# Shaping a minibinder for SLD5

The target is the DNA replication complex GINS protein SLD5 from Polyphaga. All structures and outcomes here come from a prediction model, and real binding may differ.

Target sequence: MEDSINIEDFDNLDNEENEETEEVPLTAAEVIELMEEAWRNEKFAPDILPNKSEVVDCLLGQISYMEENLRNLKTADFQKSIHQLEVDRLRFLVSSYLRQRLQKIEAYTFIILRQEEQRLEQNEELYLTNSELEFARSYKESIEQHFDDILSFWPGLPSDEWRNDPVVPNINSFVFLKSKNEIEGVVIDDGTEEEEDLVDFKTGSQLIISYNSVANLVRSGEVQLI

Starting binder: GKDDREEFLEKLMEEQEALSMIRREKNFLITIYKWLKKNNSSPEDWEMFFKLLEKFVEIHKVLLKKYGGAVKKELEEIVRELMEEFS

Predicted structure:
């Protein structure tokens, strides 16, 4: 048995001297961190955020790799159980992220679809994946069919108030955030008179602020919701 | 990859669609119930309401048999919320 470890190789890995390109593939740990951040942002943002489908794809690939390795374990029930728990945790993380997005699509179906149409007309990137968009359209049709069925069954029911009052997210709600970087000149609209305050964020600052003031910073990844 | 994500998402969408539609119908029934009580509505209007409620109960029973786990717990919670409003 050999217990020796090459310390010099270990040192090179810890130095993080990857100073050139940002096109290097993500590590497994980085994918998990990105998925956790995407999940927290989606959970706490009142509106829907741009999809992180590439991160989801990477994590699902990692899960598949881990599941294949589990099938090759024959002897240590303890090690297999530990790794299965990690796989289960990662599957739960992906499910939680995707389910949160579906819940927002169902809650705000009409406004989300309208905003996607506007993005398409302006040649902007869409927030929904193709599958999510198909889901939203199908759900919108089912809502409309449901009302039509009820009105056919019960013609005297007042329907106009319910059809013409679309649900929109409250983007003025307050959120907790953590700044990743130093950010200067963030405009705060606190709902008072017309003067707008400017606030500077320091790296690592945690504060409560109106979501509308920081929505673009959440989308760009400069802040994270907590 | 991409095919795996689509397969994963299809399962979630089916479950979420079932929950969303039944939850929306529950909220609709509660709204109608309150409207009928407030307006001293006719026996004919109440008969129509009870027909909608029967349809809801039938759909809910089918979904309870189809789903287990977390989905079943949410389905049970939906009925509790509805019954609480009628009490």
């Amino acid at each position: 048995m050999e217990d020796s470890i090459n310390i010099e190789d270990f040192d090179n890995l810890d130095n993080e001297e990857n100073e050139e390109t940002e096109e290097v593939p993500l590590t497994a740990a980085e994918v998990i961190e990105l998925m956790e951040e995407a999940w927290r942002n989606e959970k706490f943002a009142p509106d829907i955020l741009p999809n992180k489908s590439e991160v989801v794809d990477c994590l699902l690939g990692q899960i598949s790799y881990m599941e294949e390795n589990l099938r090759n374990l024959k002897t240590a029930d303890f090690q297999k159980s530990i790794h299965q728990l990690e796989v289960d945790r990662l599957r739960f993380l992906v499910s939680s992220y995707l389910r949160q997005r579906l819940q927002k699509i169902e809650a705000y179906t009409f406004i989300i679809l309208r905003q996607e149409e506007q993005r398409l007309e302006q040649n902007e990137e869409l927030y929904l994946t193709n599958s999510e968009l198909e889901f939203a359209r199908s759900y919108k049709e089912s809502i409309e069919q449901h009302f039509d069925d009820i009105l056919s069954f019960w013609p005297g029911l007042p329907s106009d108030e319910w059809r013409n009052d679309p649900v929109v997210p409250n983007i003025n709600s307050f959120v907790f955030l953590k700044s990743k970087n130093e950010i200067e000149g963030v405009v705060i609209d606190d709902g008072t008179e017309e003067e707008e305050d400017l606030v500077d964020f320091k790296t690592g600052s945690q504060l409560i602020i109106s979501y509308n003031s920081v929505a673009n910073l959440v989308r760009s990844g400069e802040v994270q919701l907590i | 990859g991409k095919d795996d994500r689509e397969e994963f998402l299809e399962k979630l969408m089916e479950e979420q669609e079932a929950l969303s539609m039944i939850r929306r119908e529950k909220n609709f029934l509660i709204t109608i119930y309150k409207w009928l009580k407030k307006n001293n509505s006719s026996p004919e209007d109440w008969e129509m309401f009870f027909k909608l409620l029967e349809k809801f109960v039938e759909i809910h029973k089918v979904l309870l048999k189809k789903y287990g786990g977390a989905v079943k717990k949410e389905l049970e919670e939906i009925v509790r919320e509805l019954m609480e409003e009628f009490s």

The 87-residue binder lays its first helix along the target. Early in that helix, Phe8, Leu9 and Leu12 meet target Leu98, while Glu15 pairs with target Arg99. The middle crosses target Leu102, Glu106 and Tyr139. At the far end, Ile32 and Leu36 join Asp45, Met48 and Leu52 of the second helix around Trp154, in a target loop.

Each step makes substitutions in the current lead, the best binder so far. The residues they contact belong to the target.

## Step 1

What follows from asparagine in place of Glu6, alanine in place of Leu12 and threonine in place of Ser20?

The variant ranks worse, and the model cannot place it reliably. Glu6 hydrogen-bonded to target Ser131, Ser20 to Glu106, and Leu12 covered Ser95 and Leu98. Alanine probably leaves that patch underfilled.

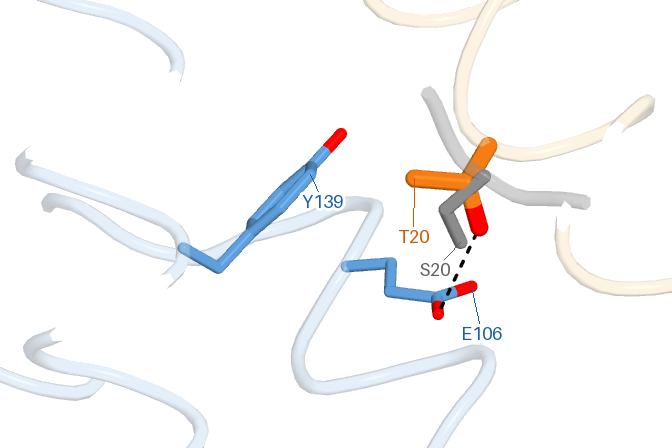
Threonine replacing Ser20 near Glu106 and Tyr139, with the old side chain gray, the new one orange and target residues blue. The close-ups each come from a single predicted structure, whose polar contacts are dashed; the description keeps to bonds found in a majority of the models.

## Step 2

How about arginine in place of Glu15, isoleucine in place of Leu36 and glutamate in place of Leu52?

Predicted affinity is lower, with no dependable pose. Arginine would face its own charge at target Arg99. Both leucines touched Trp154, whose ring is probably a poor neighbor for glutamate.

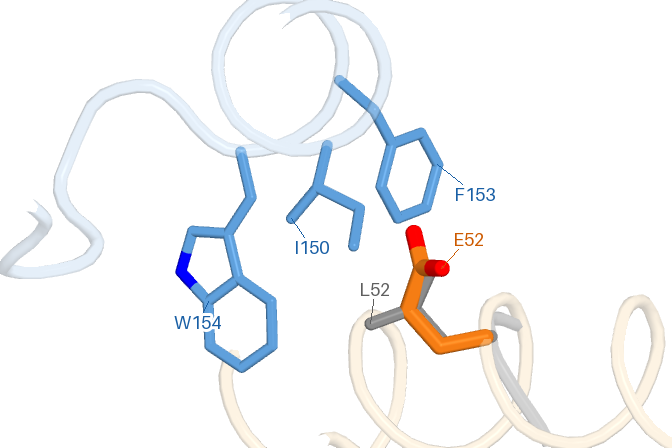
Glutamate replacing Leu52, overlaid on the earlier pose beside target Ile150, Phe153 and Trp154.

## Step 3

What about methionine in place of both Leu9 and Leu12, with tyrosine in place of Glu25?

This underperforms in silico, and its placement is uncertain. The leucines shared target Leu98, and Glu25 lay against His146. Flexible methionines may fit less snugly, though tyrosine could equally be responsible.

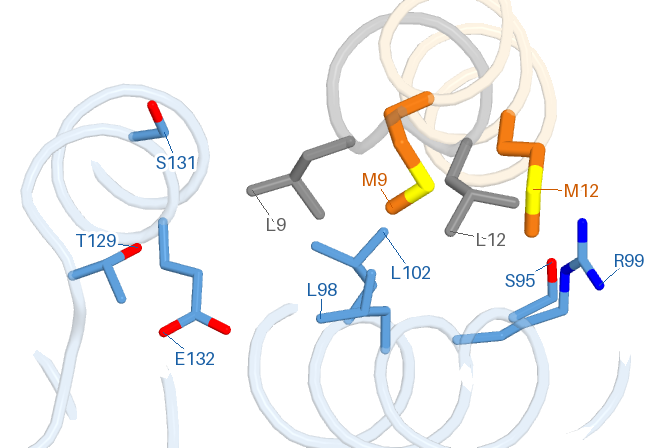
Methionines replacing Leu9 and Leu12, overlaid on the earlier pose near target Leu98 and Leu102.

## Step 4

What comes of tyrosine in place of Phe8, glutamate in place of Gln16 and arginine in place of Met21?

Predicted binding is essentially unchanged, so the starting design stays. Tyrosine trades target Leu60 and Leu98 for hydrogen bonds to Ser95 and the Arg91 backbone. Glutamate pairs with Arg99 but sits near the negative Glu106, formerly a hydrogen-bond partner. Position 21 has no stable contact either way. Gains and losses may cancel.

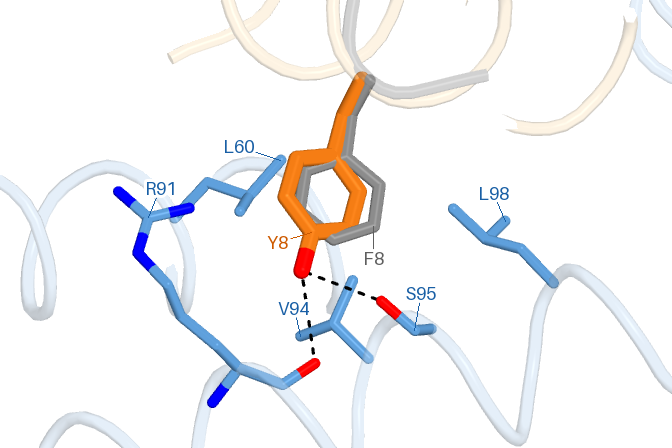
Tyrosine replacing Phe8 among target Leu60, Arg91, Val94 and Ser95.

## Step 5

And alanine in place of Arg5, with aspartate in place of Phe49?

The predicted effect is negative, and no trustworthy pose emerges. Alanine cannot keep the salt bridge to target Asp57. Phe49 only grazed Trp154, so aspartate might instead disturb the binder's own packing.

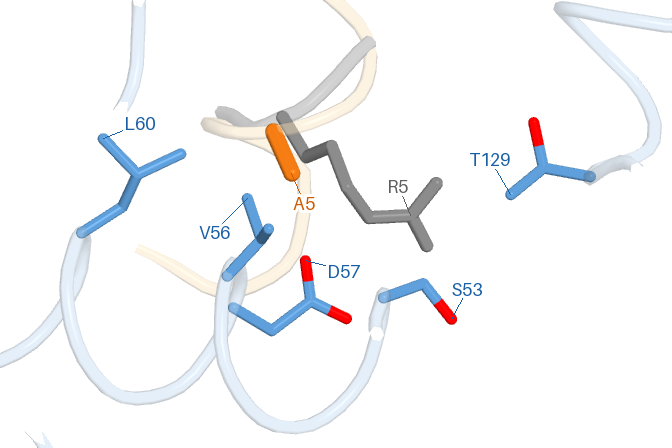
Alanine replacing Arg5 near target Val56, Asp57 and Leu60.

## Step 6

What happens with isoleucine in place of both Leu9 and Arg24?

The pair outperforms the starting design in silico and becomes the current lead. Position 9 shifts from target Leu98 to Leu60. Ile24 keeps Ile143 and adds Tyr139 and His146, suggesting that a branched hydrocarbon suits this ring-lined patch.

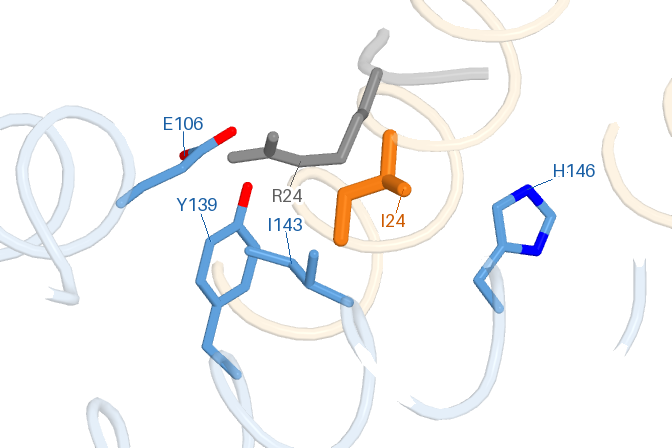
Isoleucine replacing Arg24 beside target Tyr139, Ile143 and His146.

## Step 7

How does it fare with glutamine in place of Glu17, tryptophan in place of Glu25 and leucine in place of Ile32?

It ranks worse, without a reliable pose. Glu17 touched target Phe135, Glu25 touched His146, and Ile32 nestled among Trp154, Leu157 and Trp162. A second unsuccessful aromatic at 25 hints at crowding, without isolating the cause.

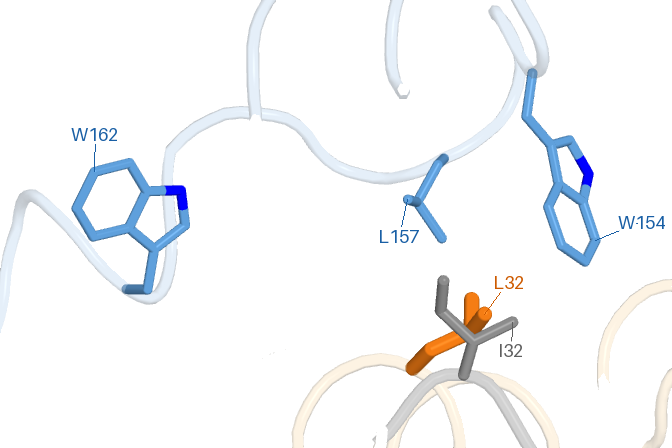
Leucine replacing Ile32 near target Trp154, Leu157 and Trp162.

## Step 8

What of lysine in place of Leu12 and methionine in place of Phe28?

Predicted affinity is far lower, and the binder's position is unresolved. Phe28 rested on target His146, Phe147 and Ile150. Leu12 reached Leu98, Arg99 and Leu102, where lysine would likely bury a charge beside another positive one.

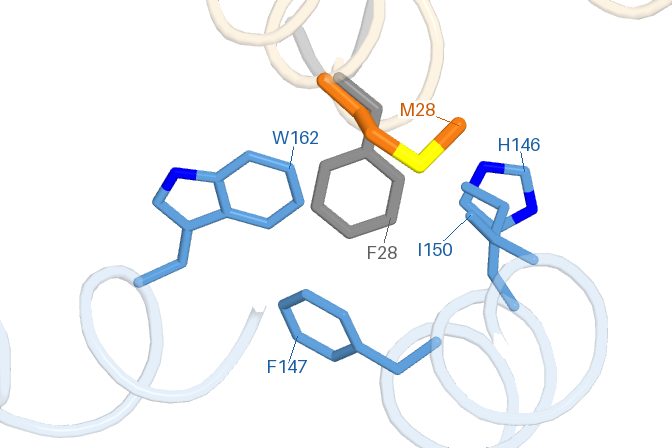
Methionine replacing Phe28, overlaid on the earlier pose near target His146, Phe147 and Ile150.

## Step 9

What follows from glutamine in place of Phe28 and phenylalanine in place of Leu52?

Predicted binding is improved, and both carry forward. Glutamine gives up target Phe147 but hydrogen-bonds to the His146 backbone. Phe52 adds Ile150 to Phe153 and Trp154, plausibly filling this oily patch more fully.

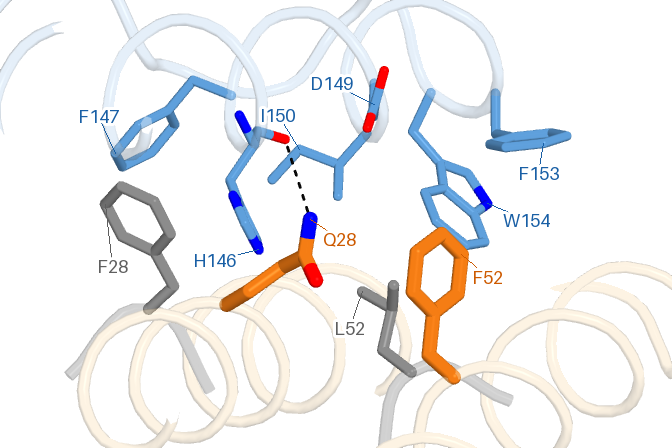
Glutamine replacing Phe28 and phenylalanine replacing Leu52 near target His146, Ile150, Phe153 and Trp154.

## Step 10

How about proline in place of Arg5, glutamine in place of Glu17 and isoleucine in place of Met48?

The predicted effect is positive, making this the current lead. Proline, often tolerated at a helix's start, keeps target Leu60 but loses a hydrogen bond to the Asp57 backbone. Gln17 gains one to Ser138, and Ile48 retains Phe153 and Trp154. The backbone of binder Asp3 now bonds to target Ser64.

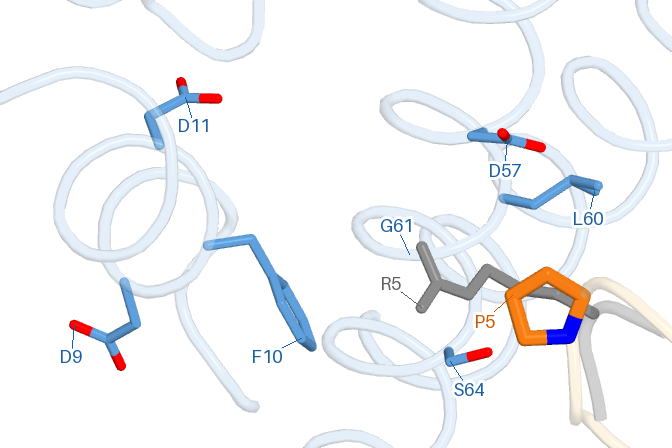
Proline replacing Arg5 near target Asp57, Leu60 and Ser64.

## Step 11

What comes of methionine in place of Gln16 and alanine in place of Ser20?

This ranks better and takes the lead. Both hydrogen bonds to target Glu106 disappear, but Met16 lies along Arg99 and Leu102, Ala20 keeps Glu106, Phe135 and Tyr139, and binder Arg23 settles against Glu106. Nonpolar packing and alanine's helix preference may outweigh the lost bonds.

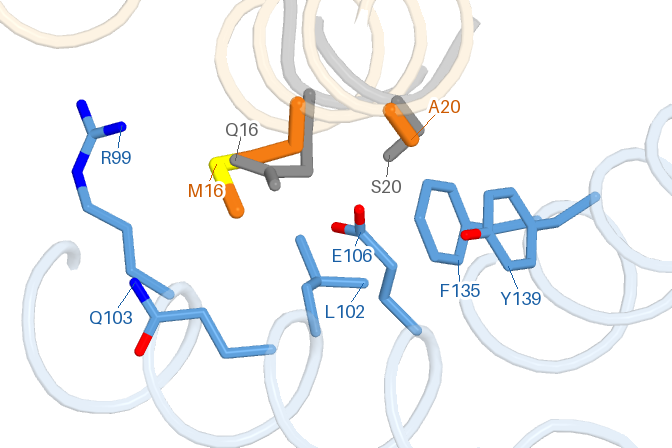
Methionine replacing Gln16 and alanine replacing Ser20 near target Arg99, Leu102, Glu106 and Tyr139.

## Step 12

What about asparagine in place of Asp3, arginine in place of Met21 and histidine in place of Gln28?

Predicted binding is reduced. In the loop before the first helix, Asn3 gains a hydrogen bond to target Glu67 but forfeits salt bridges with Arg71 and Arg91. Position 21 leaves Ser142, and His28 loses Ile150 and the His146 backbone bond. Any of these losses could matter.

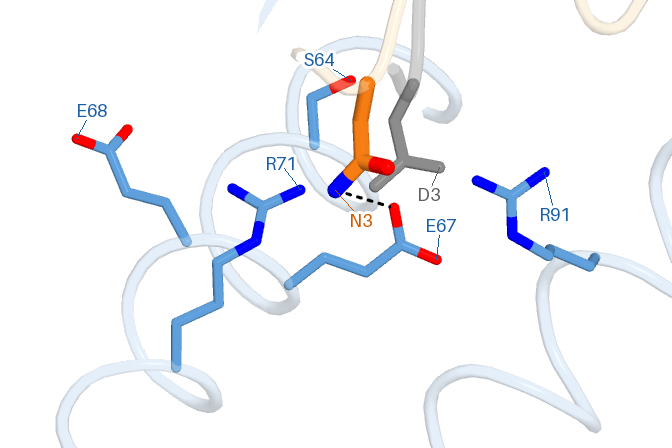
Asparagine replacing Asp3 near target Ser64, Glu67, Arg71 and Arg91.

## Step 13

And alanine in place of Gly1, with tyrosine in place of Ile48?

The variant underperforms in silico. Gly1 only brushed target Arg71, and tyrosine keeps Phe153 and Trp154, so the local contacts explain little. Binder Gln28 loses its bond to the His146 backbone, perhaps because the larger ring shifts the fit.

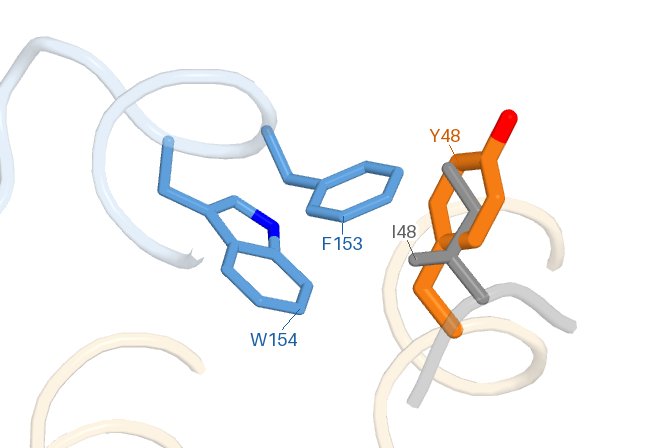
Tyrosine replacing Ile48 beside target Phe153 and Trp154.

## Step 14

What happens with glycine in place of Asn27 and tyrosine in place of Phe52?

Predicted affinity is much lower. Tyrosine keeps target Phe153 but loses Ile150 and Trp154, while binder Trp35 slips from Gly156 and Pro158. The hydroxyl may be unwelcome here. Position 27 makes no lasting contact, but glycine could loosen the helix.

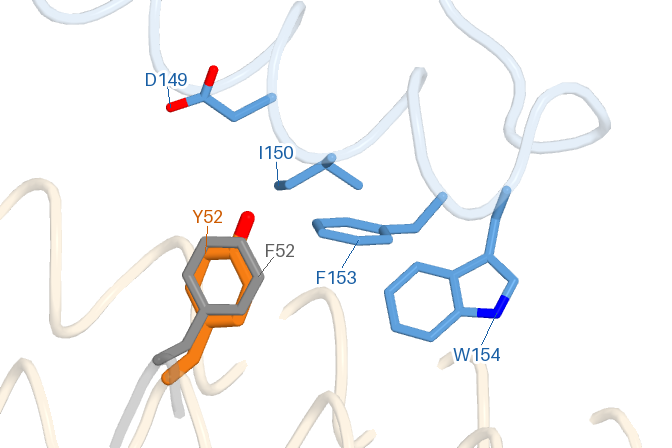
Tyrosine replacing Phe52 near target Ile150, Phe153 and Trp154.

## Step 15

What of leucine in place of Asp3, alanine in place of Met16, asparagine in place of Asp45 and glycine in place of Ile48?

The design ranks far worse and cannot be docked with confidence. Leucine cannot form Asp3's salt bridges, and Asp45 had hydrogen-bonded to target Trp154. Shrinking 16 and 48 probably strips cover from Leu102, Phe153 and Trp154.

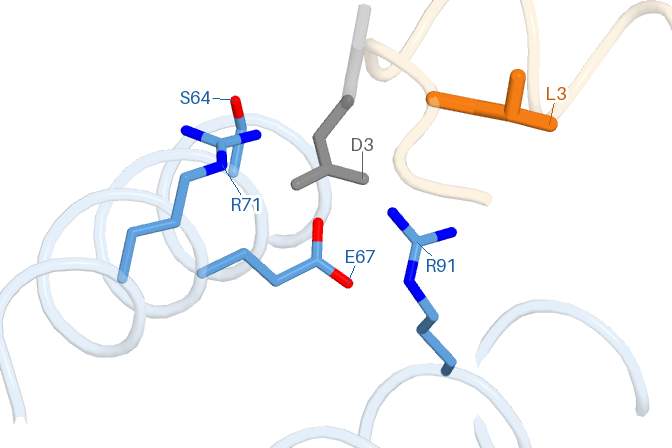
Leucine replacing Asp3 near target Glu67, Arg71 and Arg91.

## Step 16

How about glutamine in place of Asp3, aspartate in place of Gln17, methionine in place of Arg23 and asparagine in place of Phe52?

The predicted effect is strongly negative, leaving the pose in doubt. The charges that paired with target Arg71, Arg91 and Glu106 are gone, and aspartate may fall short of Ser138. Small, polar asparagine seems a poor match for Ile150, Phe153 and Trp154.

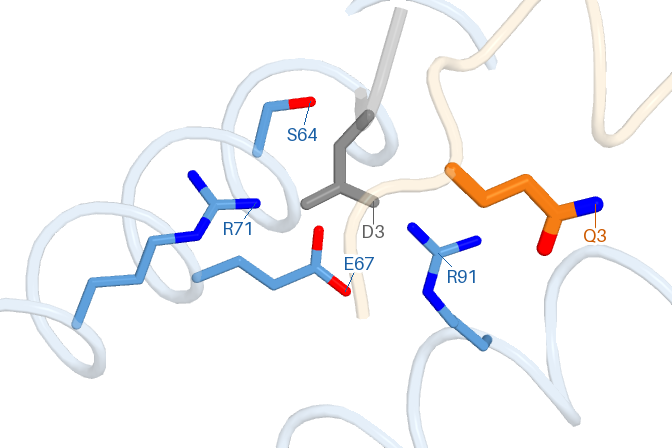
Glutamine replacing Asp3 near target Ser64, Arg71 and Arg91.

## Step 17

What follows from serine in place of Gly1, glutamate in place of Asp3 and tyrosine in place of Trp35?

Predicted binding is about the same, and the current lead stays. Ser1 finds no partner, and Glu3 keeps only the salt bridge to target Arg91. Tyrosine loses Pro158 but still covers Trp154, Gly156 and Leu157, so a smaller ring appears sufficient.

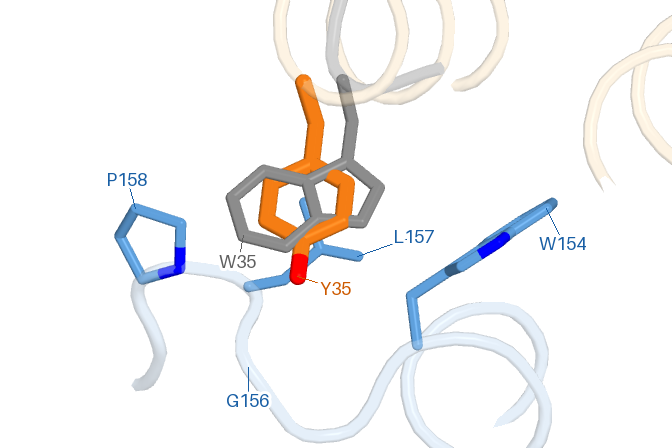
Tyrosine replacing Trp35 beside target Trp154, Gly156, Leu157 and Pro158.

## Step 18

What comes of isoleucine in place of Leu12, leucine in place of Thr31, tyrosine in place of Trp35 and isoleucine in place of Leu63?

Predicted affinity is higher, and all four are kept. Ile12 preserves target Ser95, Leu98 and Arg99, Tyr35 sits as in step 17, and position 63 stays off the interface. Leu31 extends from Ile150 to Phe147 and Leu157, making it the likeliest contributor, though it is never tested alone.

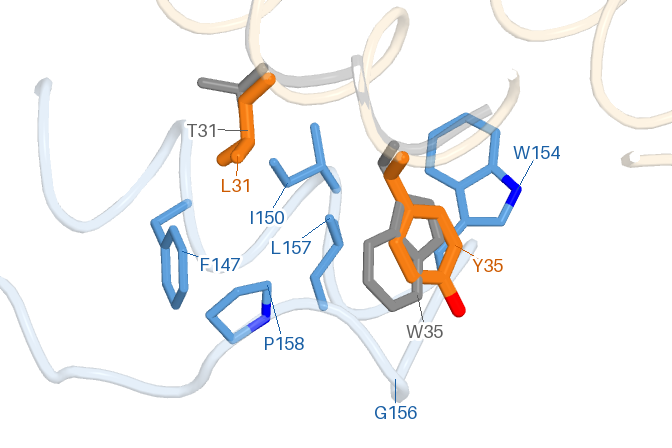
Leucine replacing Thr31 and tyrosine replacing Trp35 near target Phe147, Ile150, Trp154 and Leu157.

## What the predictions favor

The design from step 18 is the best overall, ranking far better than the start with a confidently predicted interface.

Final binder: GKDDPEEFIEKIMEEMQALAMIRIEKNQLILIYKYLKKNNSSPEDWEIFFKFLEKFVEIHKVILKKYGGAVKKELEEIVRELMEEFS

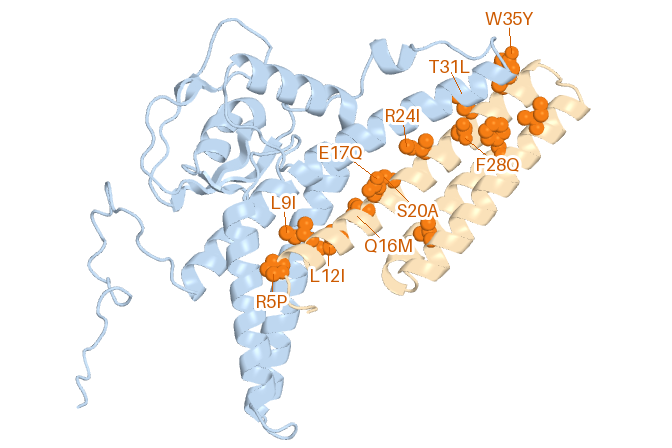
The final complex, with the target pale blue, the binder pale orange and side chains that differ from the start as orange spheres.

Because substitutions come in groups, each preference is an inference. The predictions favor a largely nonpolar first helix: Pro5, Phe8 and Ile9 over target Leu60, Ile12 and Met16 over Leu98, Arg99 and Leu102, and small Ala20 and branched Ile24 against Tyr139. Around target Ile150, Phe153 and Trp154, they favor aliphatic residues at binder positions 31, 32, 36 and 48, an aromatic at 35 and phenylalanine at 52.

Polar binder residues fit where they have a target partner: Glu15 with Arg99, Gln17 with Ser138, Arg23 with Glu106, Glu25 and Gln28 with His146, and Asp45 with Trp154. An acidic residue at 3 also seems preferred.

The predictions argue against alanine or lysine at 12, a positive charge at 15, aromatics at 25, glycine or tyrosine at 48, and polar groups at 52.